Side-chain replacements in a minibinder against a DinB-like protein

The target is a DinB-like domain-containing protein from Cytophagales.

Target sequence: MNSKLNQLYEKLESQRLQLLEKVKLAPERFNVQPEDNRWSLHQVLAHLVTAEKLSVMYLDKKIQGIDEAGNTGIIEDMKMMVLKVSQRLPLKFTAPKKVVASTPSYISLNELIDDWNTTRQKLKTLLETVQDHQLKRKIFKHFVIGKLNIVHALEFLGEHIAHHLPQINRLLK

Starting minibinder sequence: GAEALFKELTRRARKELKRRKKAAETDEDDLFAYLTFAGSGDGVSEEEAEENVVLPLAFTIFVDSLQ

Predicted structure:
Amino acid sequence: MNSKLNQLYEKLESQRLQLLEKVKLAPERFNVQPEDNRWSLHQVLAHLVTAEKLSVMYLDKKIQGIDEAGNTGIIEDMKMMVLKVSQRLPLKFTAPKKVVASTPSYISLNELIDDWNTTRQKLKTLLETVQDHQLKRKIFKHFVIGKLNIVHALEFLGEHIAHHLPQINRLLK
Amino acid sequence: GAEALFKELTRRARKELKRRKKAAETDEDDLFAYLTFAGSGDGVSEEEAEENVVLPLAFTIFVDSLQ
Repeated sequence: MNSKLNQLYEKLESQRLQLLEKVKLAPERFNVQPEDNRWSLHQVLAHLVTAEKLSVMYLDKKIQGIDEAGNTGIIEDMKMMVLKVSQRLPLKFTAPKKVVASTPSYISLNELIDDWNTTRQKLKTLLETVQDHQLKRKIFKHFVIGKLNIVHALEFLGEHIAHHLPQINRLLK
Repeated sequence: GAEALFKELTRRARKELKRRKKAAETDEDDLFAYLTFAGSGDGVSEEEAEENVVLPLAFTIFVDSLQ
């Protein structure tokens, strides 16, 4: 695996494992439904898994044309920085209706963890196919900031988990 | 002035947001981008959540115009 991608992957995996360690200590909290219009821990975690699954599916499809794709530059890096800042602010964003409708309901926390493990392994396998000269190829797309590269995709996945951490921590109390 | 520029960029961002949501109905790349788009659904209407995207989107539009 390219060394930059490996560094980002290990950071992302450490983040996921630390999150899951906390969740496993309070399995009774998984299905606790809070007040009206609030997501349970189950729903938030399923949302994170779904976002990663869709991202991996998209990357797997686009990687077939990676050598024909254009390159990102400093403009895309600037846009990604703005996105990172906006994800860390206490601003509320909503999942699109289609994402909510497509988010699975798991039978158990263990089933969710197994699905996330499988998804994360598919991500790792995909990253192992990316060559050094392909790092900047436009093979990912963010709804707000547009076409991005594989490095940006990993940063997005990490920022997405980080965005939901305060929400998850409140649900574990 | 700066106020007039801010209003114009946010107006363009709201128009662009609506266009991208519509494009996601028919374009596979835009659909995937929309489905992976992060957000919190807790007690917040789609309209309220979309206002939180207006500034990042306005910045994107402004930066793209410099090319």

Every structure and binding outcome here is a computational prediction, not a measurement.

The first design carries Gly39Ala and Thr60Ile. In simulations of the complex, it binds less favorably than the starting binder, which remains the reference for comparison. Originally, the backbone of loop residue Gly39 hydrogen-bonds to target His164, and Thr60 in helix 3 rests against target Lys79 and Ile145. The variant has no reliable placement, so the cause is unresolved.

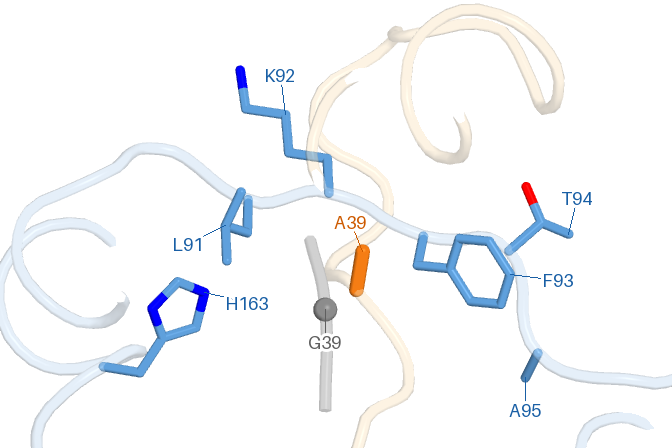
Gly39Ala near target Phe93, Thr94 and His163, with the old side chain gray, the new one orange and target residues blue. Each close-up shows one of several predicted models, with close polar atoms joined by dashes; the text goes by what most predictions agree on, which may be fewer bonds.

For Asp64Glu in helix 3, the forecast is better binding. Glutamate keeps the salt bridge to target Lys79 and also lies against that side chain, probably thanks to its extra methylene. Binder Pro56 and Val63 gain contacts with target Ser86 and Met78, respectively. This design becomes the reference.

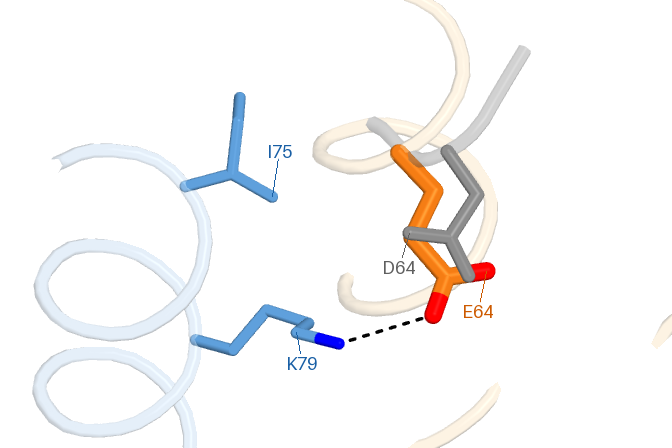
Asp64Glu with target Ile75 and Lys79.

With Glu64Met, predicted binding strength is far lower than for the reference. Methionine touches target Lys79 and Val144 but cannot form the salt bridge. The binder shifts, and its Arg20 loses hydrogen bonds to the backbone of target Phe143 and Val144. The charge pair may therefore help hold the whole binder in register.

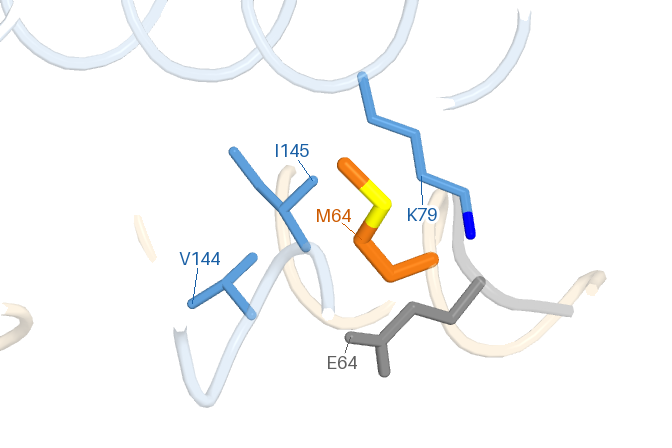
Glu64Met with target Lys79, Val144 and Ile145.

The design with Glu46Asp and Glu64Asp shows much poorer predicted binding. Position 46 in helix 3 only grazes the target with either residue. Asp64 still pairs with target Lys79, but the packing gained with glutamate disappears, as does the contact of binder Thr36 with target Leu54. This fits a preference for the longer acid at 64, although Asp46 may contribute.

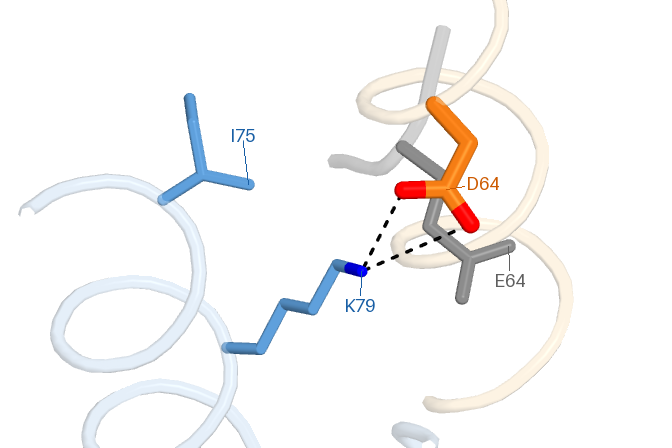
Glu64Asp with target Ile75 and Lys79.

Modelled with the target, the Leu35Phe and Glu46Val design binds less favorably than the reference. In helix 2, phenylalanine meets the same target residues as leucine, Leu54, Lys98 and Val99, so its bulk finds no new partner. Val46 gives up a faint contact with target Thr94 and Lys97. Neither change clearly explains the decline.

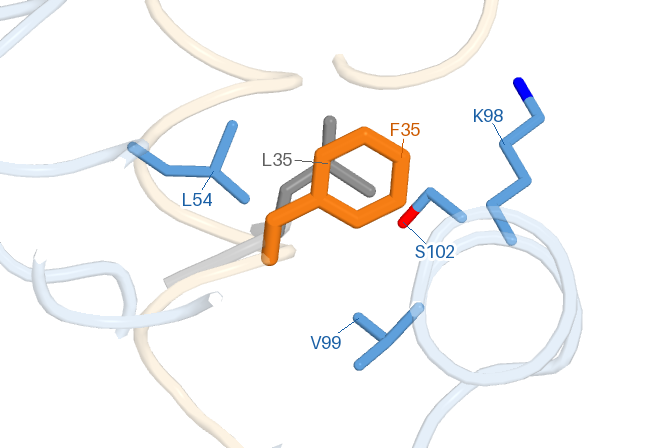
Leu35Phe with target Leu54, Lys98, Val99 and Ser102.

Glu28Ser, Asn52Asp and Thr60Ser together likely mean worse binding. Ser28 in helix 2 reduces a salt bridge with target Lys61 to a hydrogen bond. In helix 3, Asp52 keeps the hydrogen bond to the backbone of target Lys92 but no longer packs against that residue, and Ser60, lacking threonine's methyl, loses target Ile145. Any of these losses could matter.

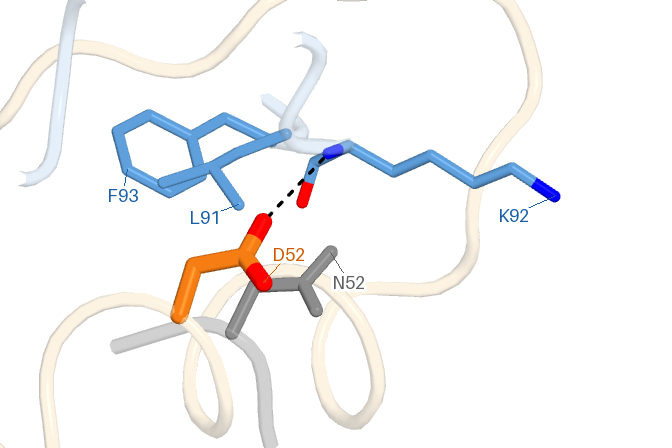
Asn52Asp with target Leu91, Lys92 and Phe93.

For Phe32Met with Thr36Asp, computed binding strength falls far below that of the reference. Both sit in helix 2. Met32 retains target Leu54 and Tyr58 but loses Met57, while Asp36 leaves target Leu54 and only brushes Phe140 and Phe156. A carboxylate among these nonpolar groups is plausibly costly, as is losing the aromatic ring.

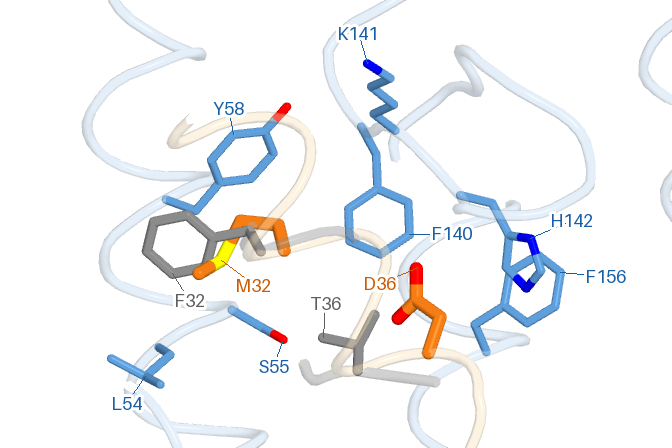
Thr36Asp and Phe32Met near target Leu54, Tyr58, Phe140 and Phe156, with the old binder superposed on the new pose.

The Leu17Met and Val44Ala design shows poorer modelled binding. Position 17 in helix 1 still touches target Phe143, and loop position 44 still touches target Lys92. Elsewhere, binder Phe32 loses target Met57, while binder Gly39 gains a backbone hydrogen bond to target His47. These mixed changes offer no clear explanation.

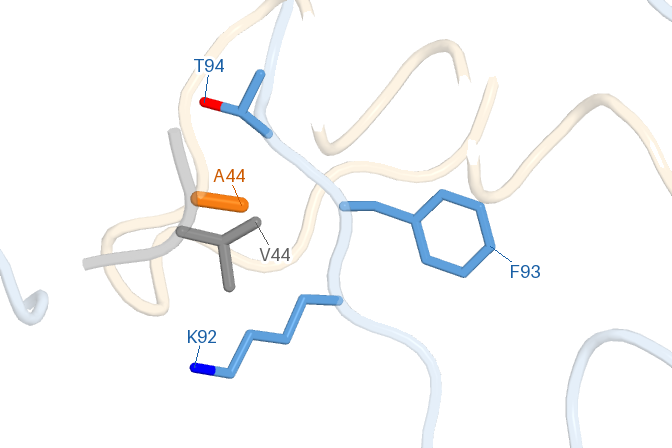
Val44Ala with target Lys92, Phe93 and Thr94.

In simulations, the design combining Glu25Met, Glu46Arg and Leu66Ala binds far less favorably than the reference. The original residues, in helices 1 and 3, only skim the target: Glu25 at Lys98, Glu46 at Thr94 and Lys97, and Leu66 at Met78. Removing acids near target lysines may hurt, but no dependable complex emerges to support that idea.

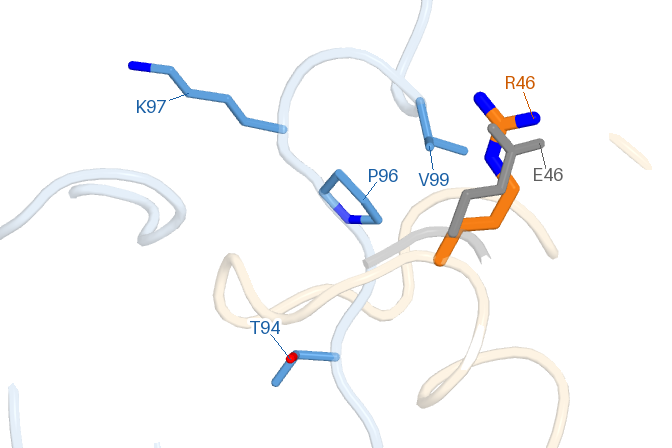
Glu46Arg near target Thr94, Pro96, Lys97 and Val99.

The outlook for Leu17Ala with Asn52Arg is much worse binding. In the reference, Leu17 leans on target Phe143, and Asn52 fits against target Leu91, Lys92 and Phe93 with a hydrogen bond to the Lys92 backbone. The variant's position is uncertain. Lost nonpolar surface at 17 and a bulky cation beside Lys92 are both possible causes.

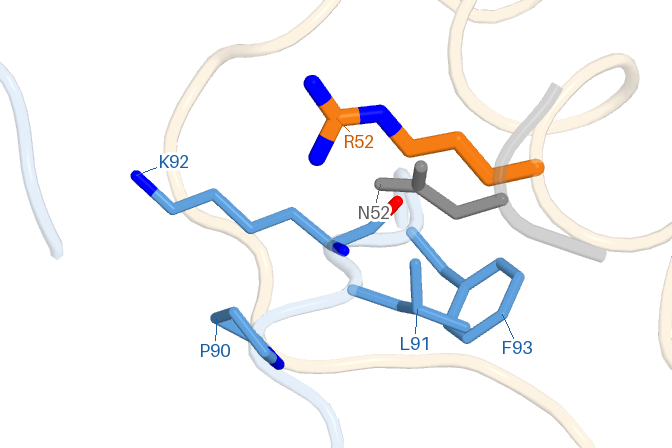
Asn52Arg near target Pro90, Leu91, Lys92 and Phe93.

With Leu57Val in helix 3, predicted binding strength is lower than for the reference. Valine still reaches target Val144, and binder Val53 joins it there, but binder Phe32, Ala49 and Asn52 lose target Met57, Thr94 and Phe93, respectively. The shorter, beta-branched side chain may alter how the helix seats.

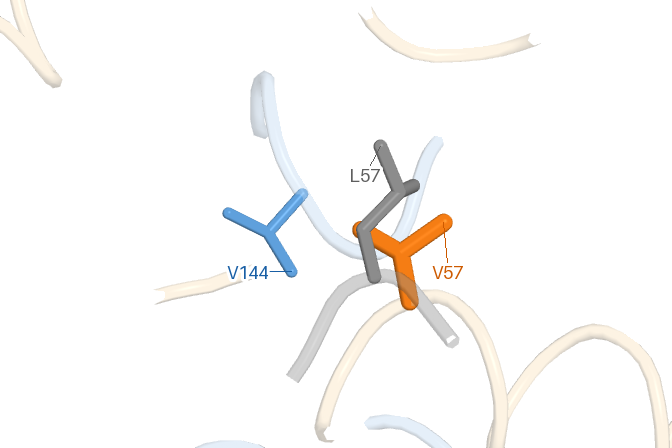
Leu57Val with target Val144.

The Leu66Val design shows poorer computed binding. Near the end of helix 3, leucine lightly touches target Met78, whereas valine has no lasting partner. Binder Val63 also loses Met78, though binder Phe59 gains it. Leucine's reach or greater helix propensity may be useful even at this margin.

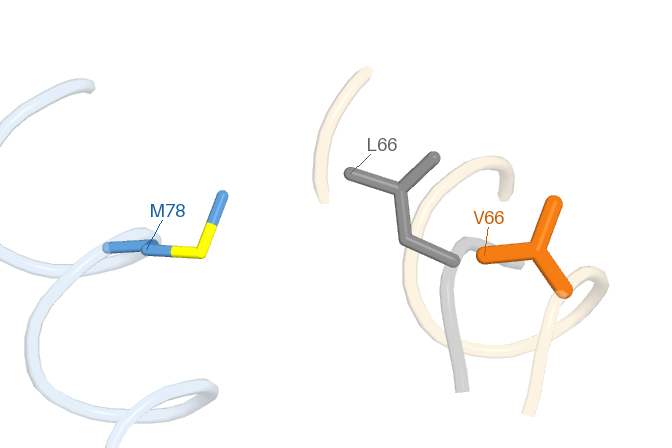
Leu66Val with target Met78.

In the modelled complex, the Ala33Trp, Asp42Leu and Glu46Asp design binds less favorably than the reference. Ala33 in helix 2 meets target Lys141 and Phe143, and tryptophan extends this to Ser55, Tyr58, Phe140, His142 and Phe156. In the loop, Leu42 touches target Lys92 and Gln167 but forfeits aspartate's hydrogen bond to Gln167 and salt bridge to Arg170. Asp46 stays peripheral. The lost polar bonds may outweigh the added surface, though the effects cannot be separated.

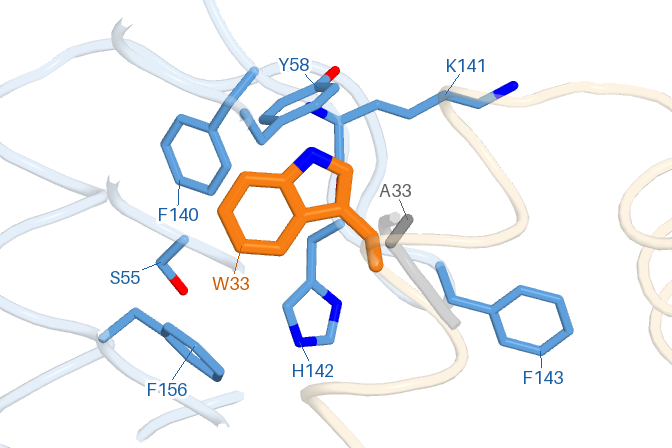
Ala33Trp with target Ser55, Tyr58, Phe140 through Phe143, and Phe156.

For Thr36Ile, Ala38Gly and Asp42Glu, the expectation is better binding. Ile36 keeps target Leu54 and adds Ser55, Phe140 and Phe156, a largely nonpolar site that should suit it. Glu42 retains the salt bridge to target Arg170 and adds another to Arg38. Loop position 38 remains in light contact, while neighboring Gly39 gains a backbone hydrogen bond to target His47. The credit cannot be divided, and all three replacements enter the reference.

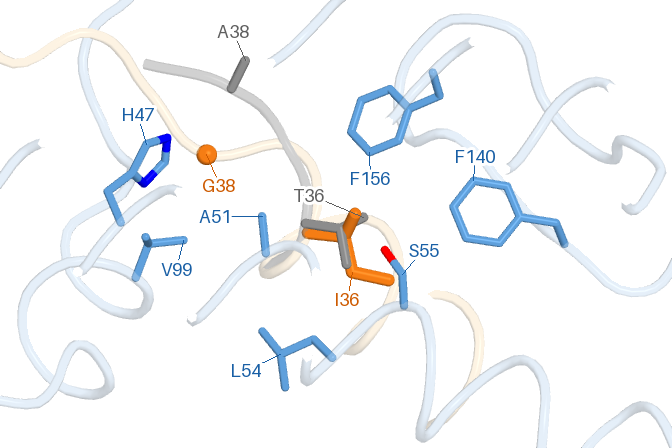
Thr36Ile and Ala38Gly near target His47, Leu54, Val99, Phe140 and Phe156.

With Pro56Ile, computed binding strength is far lower than for the reference. Pro56 lies within helix 3 against target Ser86, and the variant cannot be placed with confidence. Proline may shape the helix to fit the target, or isoleucine may be too bulky here.

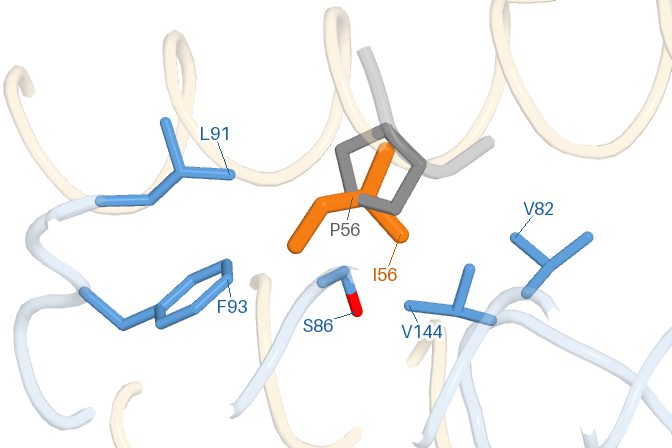
Pro56Ile near target Val82, Ser86, Phe93 and Val144, with the variant superposed on the earlier design's pose.

The Leu31Glu and Ala49Ser design shows better predicted binding. In helix 2, Glu31 turns a glancing contact with target Lys98 into a salt bridge. In helix 3, Ser49 keeps alanine's contacts with target Phe93 and Thr94 and adds hydrogen bonds to the Thr94 backbone and side chain. Both supply polar partners that the old residues could not, and the pair is carried forward.

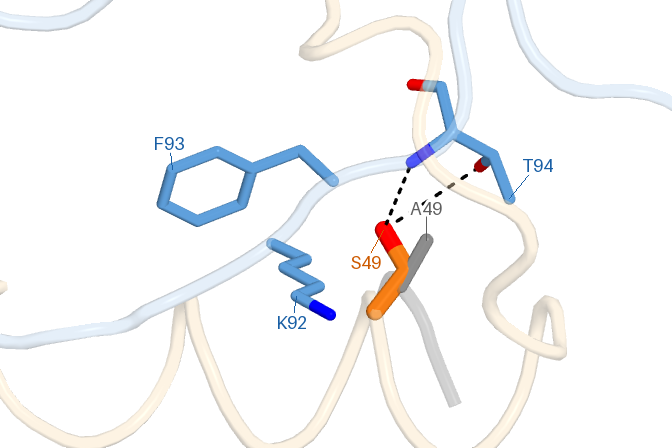
Ala49Ser with target Lys92, Phe93 and Thr94.

In simulations, the design with Arg20Tyr and Leu55Trp binds far less favorably than the reference. Tyr20 in helix 1 stays against target Phe143 but loses arginine's hydrogen bonds to the Phe143 and Val144 backbone. Trp55 in helix 3 expands a slight contact with target Leu89 into packing with Ser86, Leu89 and Leu91. That surface apparently fails to offset the lost bonds, or brings a cost of its own.

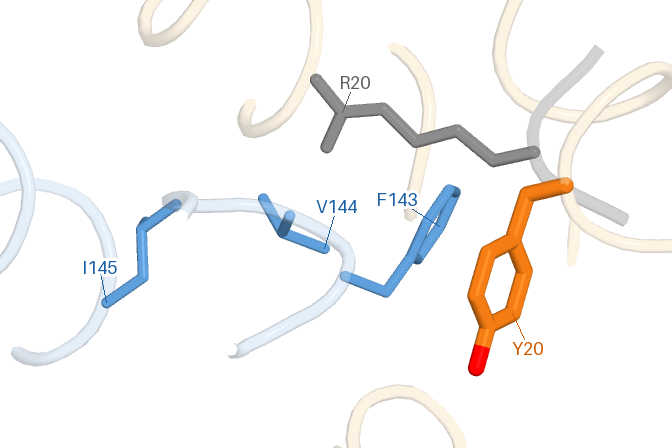
Arg20Tyr with target Phe143, Val144 and Ile145.

Tyr34Gln, Phe37Tyr and Ser49Ala together likely give much worse binding. In helix 2 of the reference, Tyr34 lies against target Pro96 and Phe143, and Phe37 nestles among target Phe93, His142, Phe143 and Val144. The replacements remove one ring, add a hydroxyl to the other and delete the hydroxyl that bonds to target Thr94. With no trustworthy pose, their contributions remain unknown.

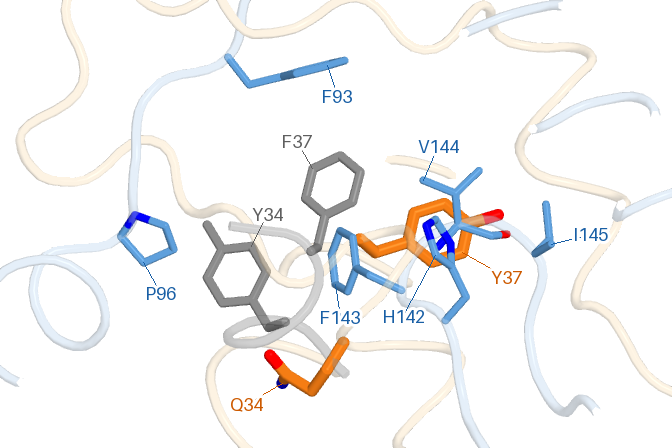
Phe37Tyr and Tyr34Gln near target Phe93, Pro96, Phe143 and Val144, with the variant superposed on the earlier design's pose.

For Gly43Pro with Val53Ile, predicted binding strength is higher than for the reference. Pro43 rests against target Arg38, which glycine only grazed, and may stiffen the loop. Ile53 in helix 3 keeps valine's contact with target Phe93 using a slightly larger side chain. Some nearby contacts are lost, so the gain is only partly explained. Both replacements are retained.

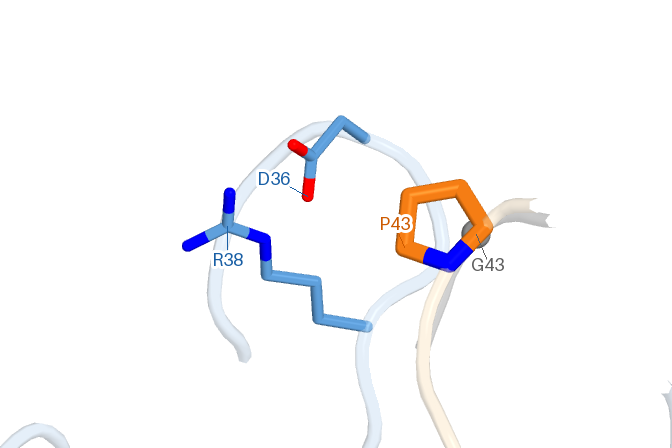
Gly43Pro with target Asp36 and Arg38.

This last design is the best overall, with a confidently modelled interface and far better predicted binding than the starting binder. It carries Leu31Glu, Thr36Ile, Ala38Gly, Asp42Glu, Gly43Pro, Ala49Ser, Val53Ile and Asp64Glu, although the Glu31 salt bridge is not among its final contacts.

Final sequence: GAEALFKELTRRARKELKRRKKAAETDEDDEFAYLIFGGSGEPVSEEESEENIVLPLAFTIFVESLQ

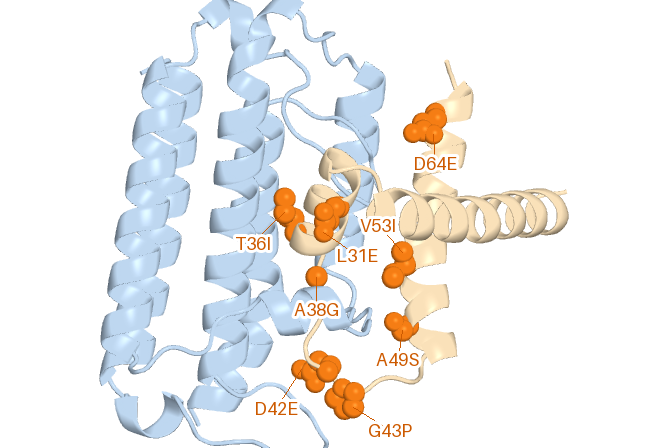
The final complex, with the target pale blue, the binder pale orange and side chains that differ from the start as orange spheres.

The predictions favor a nonpolar center on binder helix 2: Phe32, Leu35 and Ile36 against the target surface around Leu54, Tyr58, Val99 and Phe156, and Tyr34 and Phe37 against Pro96, Phe93 and Phe143. Binder Leu17 also covers target Phe143, while Pro56 and Leu57 meet target Val144.

Around this center, they favor acids facing the target's basic residues, notably binder Glu64 at Lys79, Glu42 at Arg38 and Arg170, and Glu28 at Lys61. Exposed target backbone is best met by hydrogen-bonding side chains, with binder Arg20 at Phe143 and Val144, Ser49 at Thr94 and Asn52 at Lys92. The favored binder loop has glycines at 38 and 39 and proline at 43.

The predictions argue most directly against methionine at binder position 64, isoleucine at 56 and valine at 57 or 66, each tested alone. Combined replacements also caution against a charge at 36, loss of the helix 2 aromatic rings, and trading salt bridges or hydrogen bonds for hydrophobic bulk.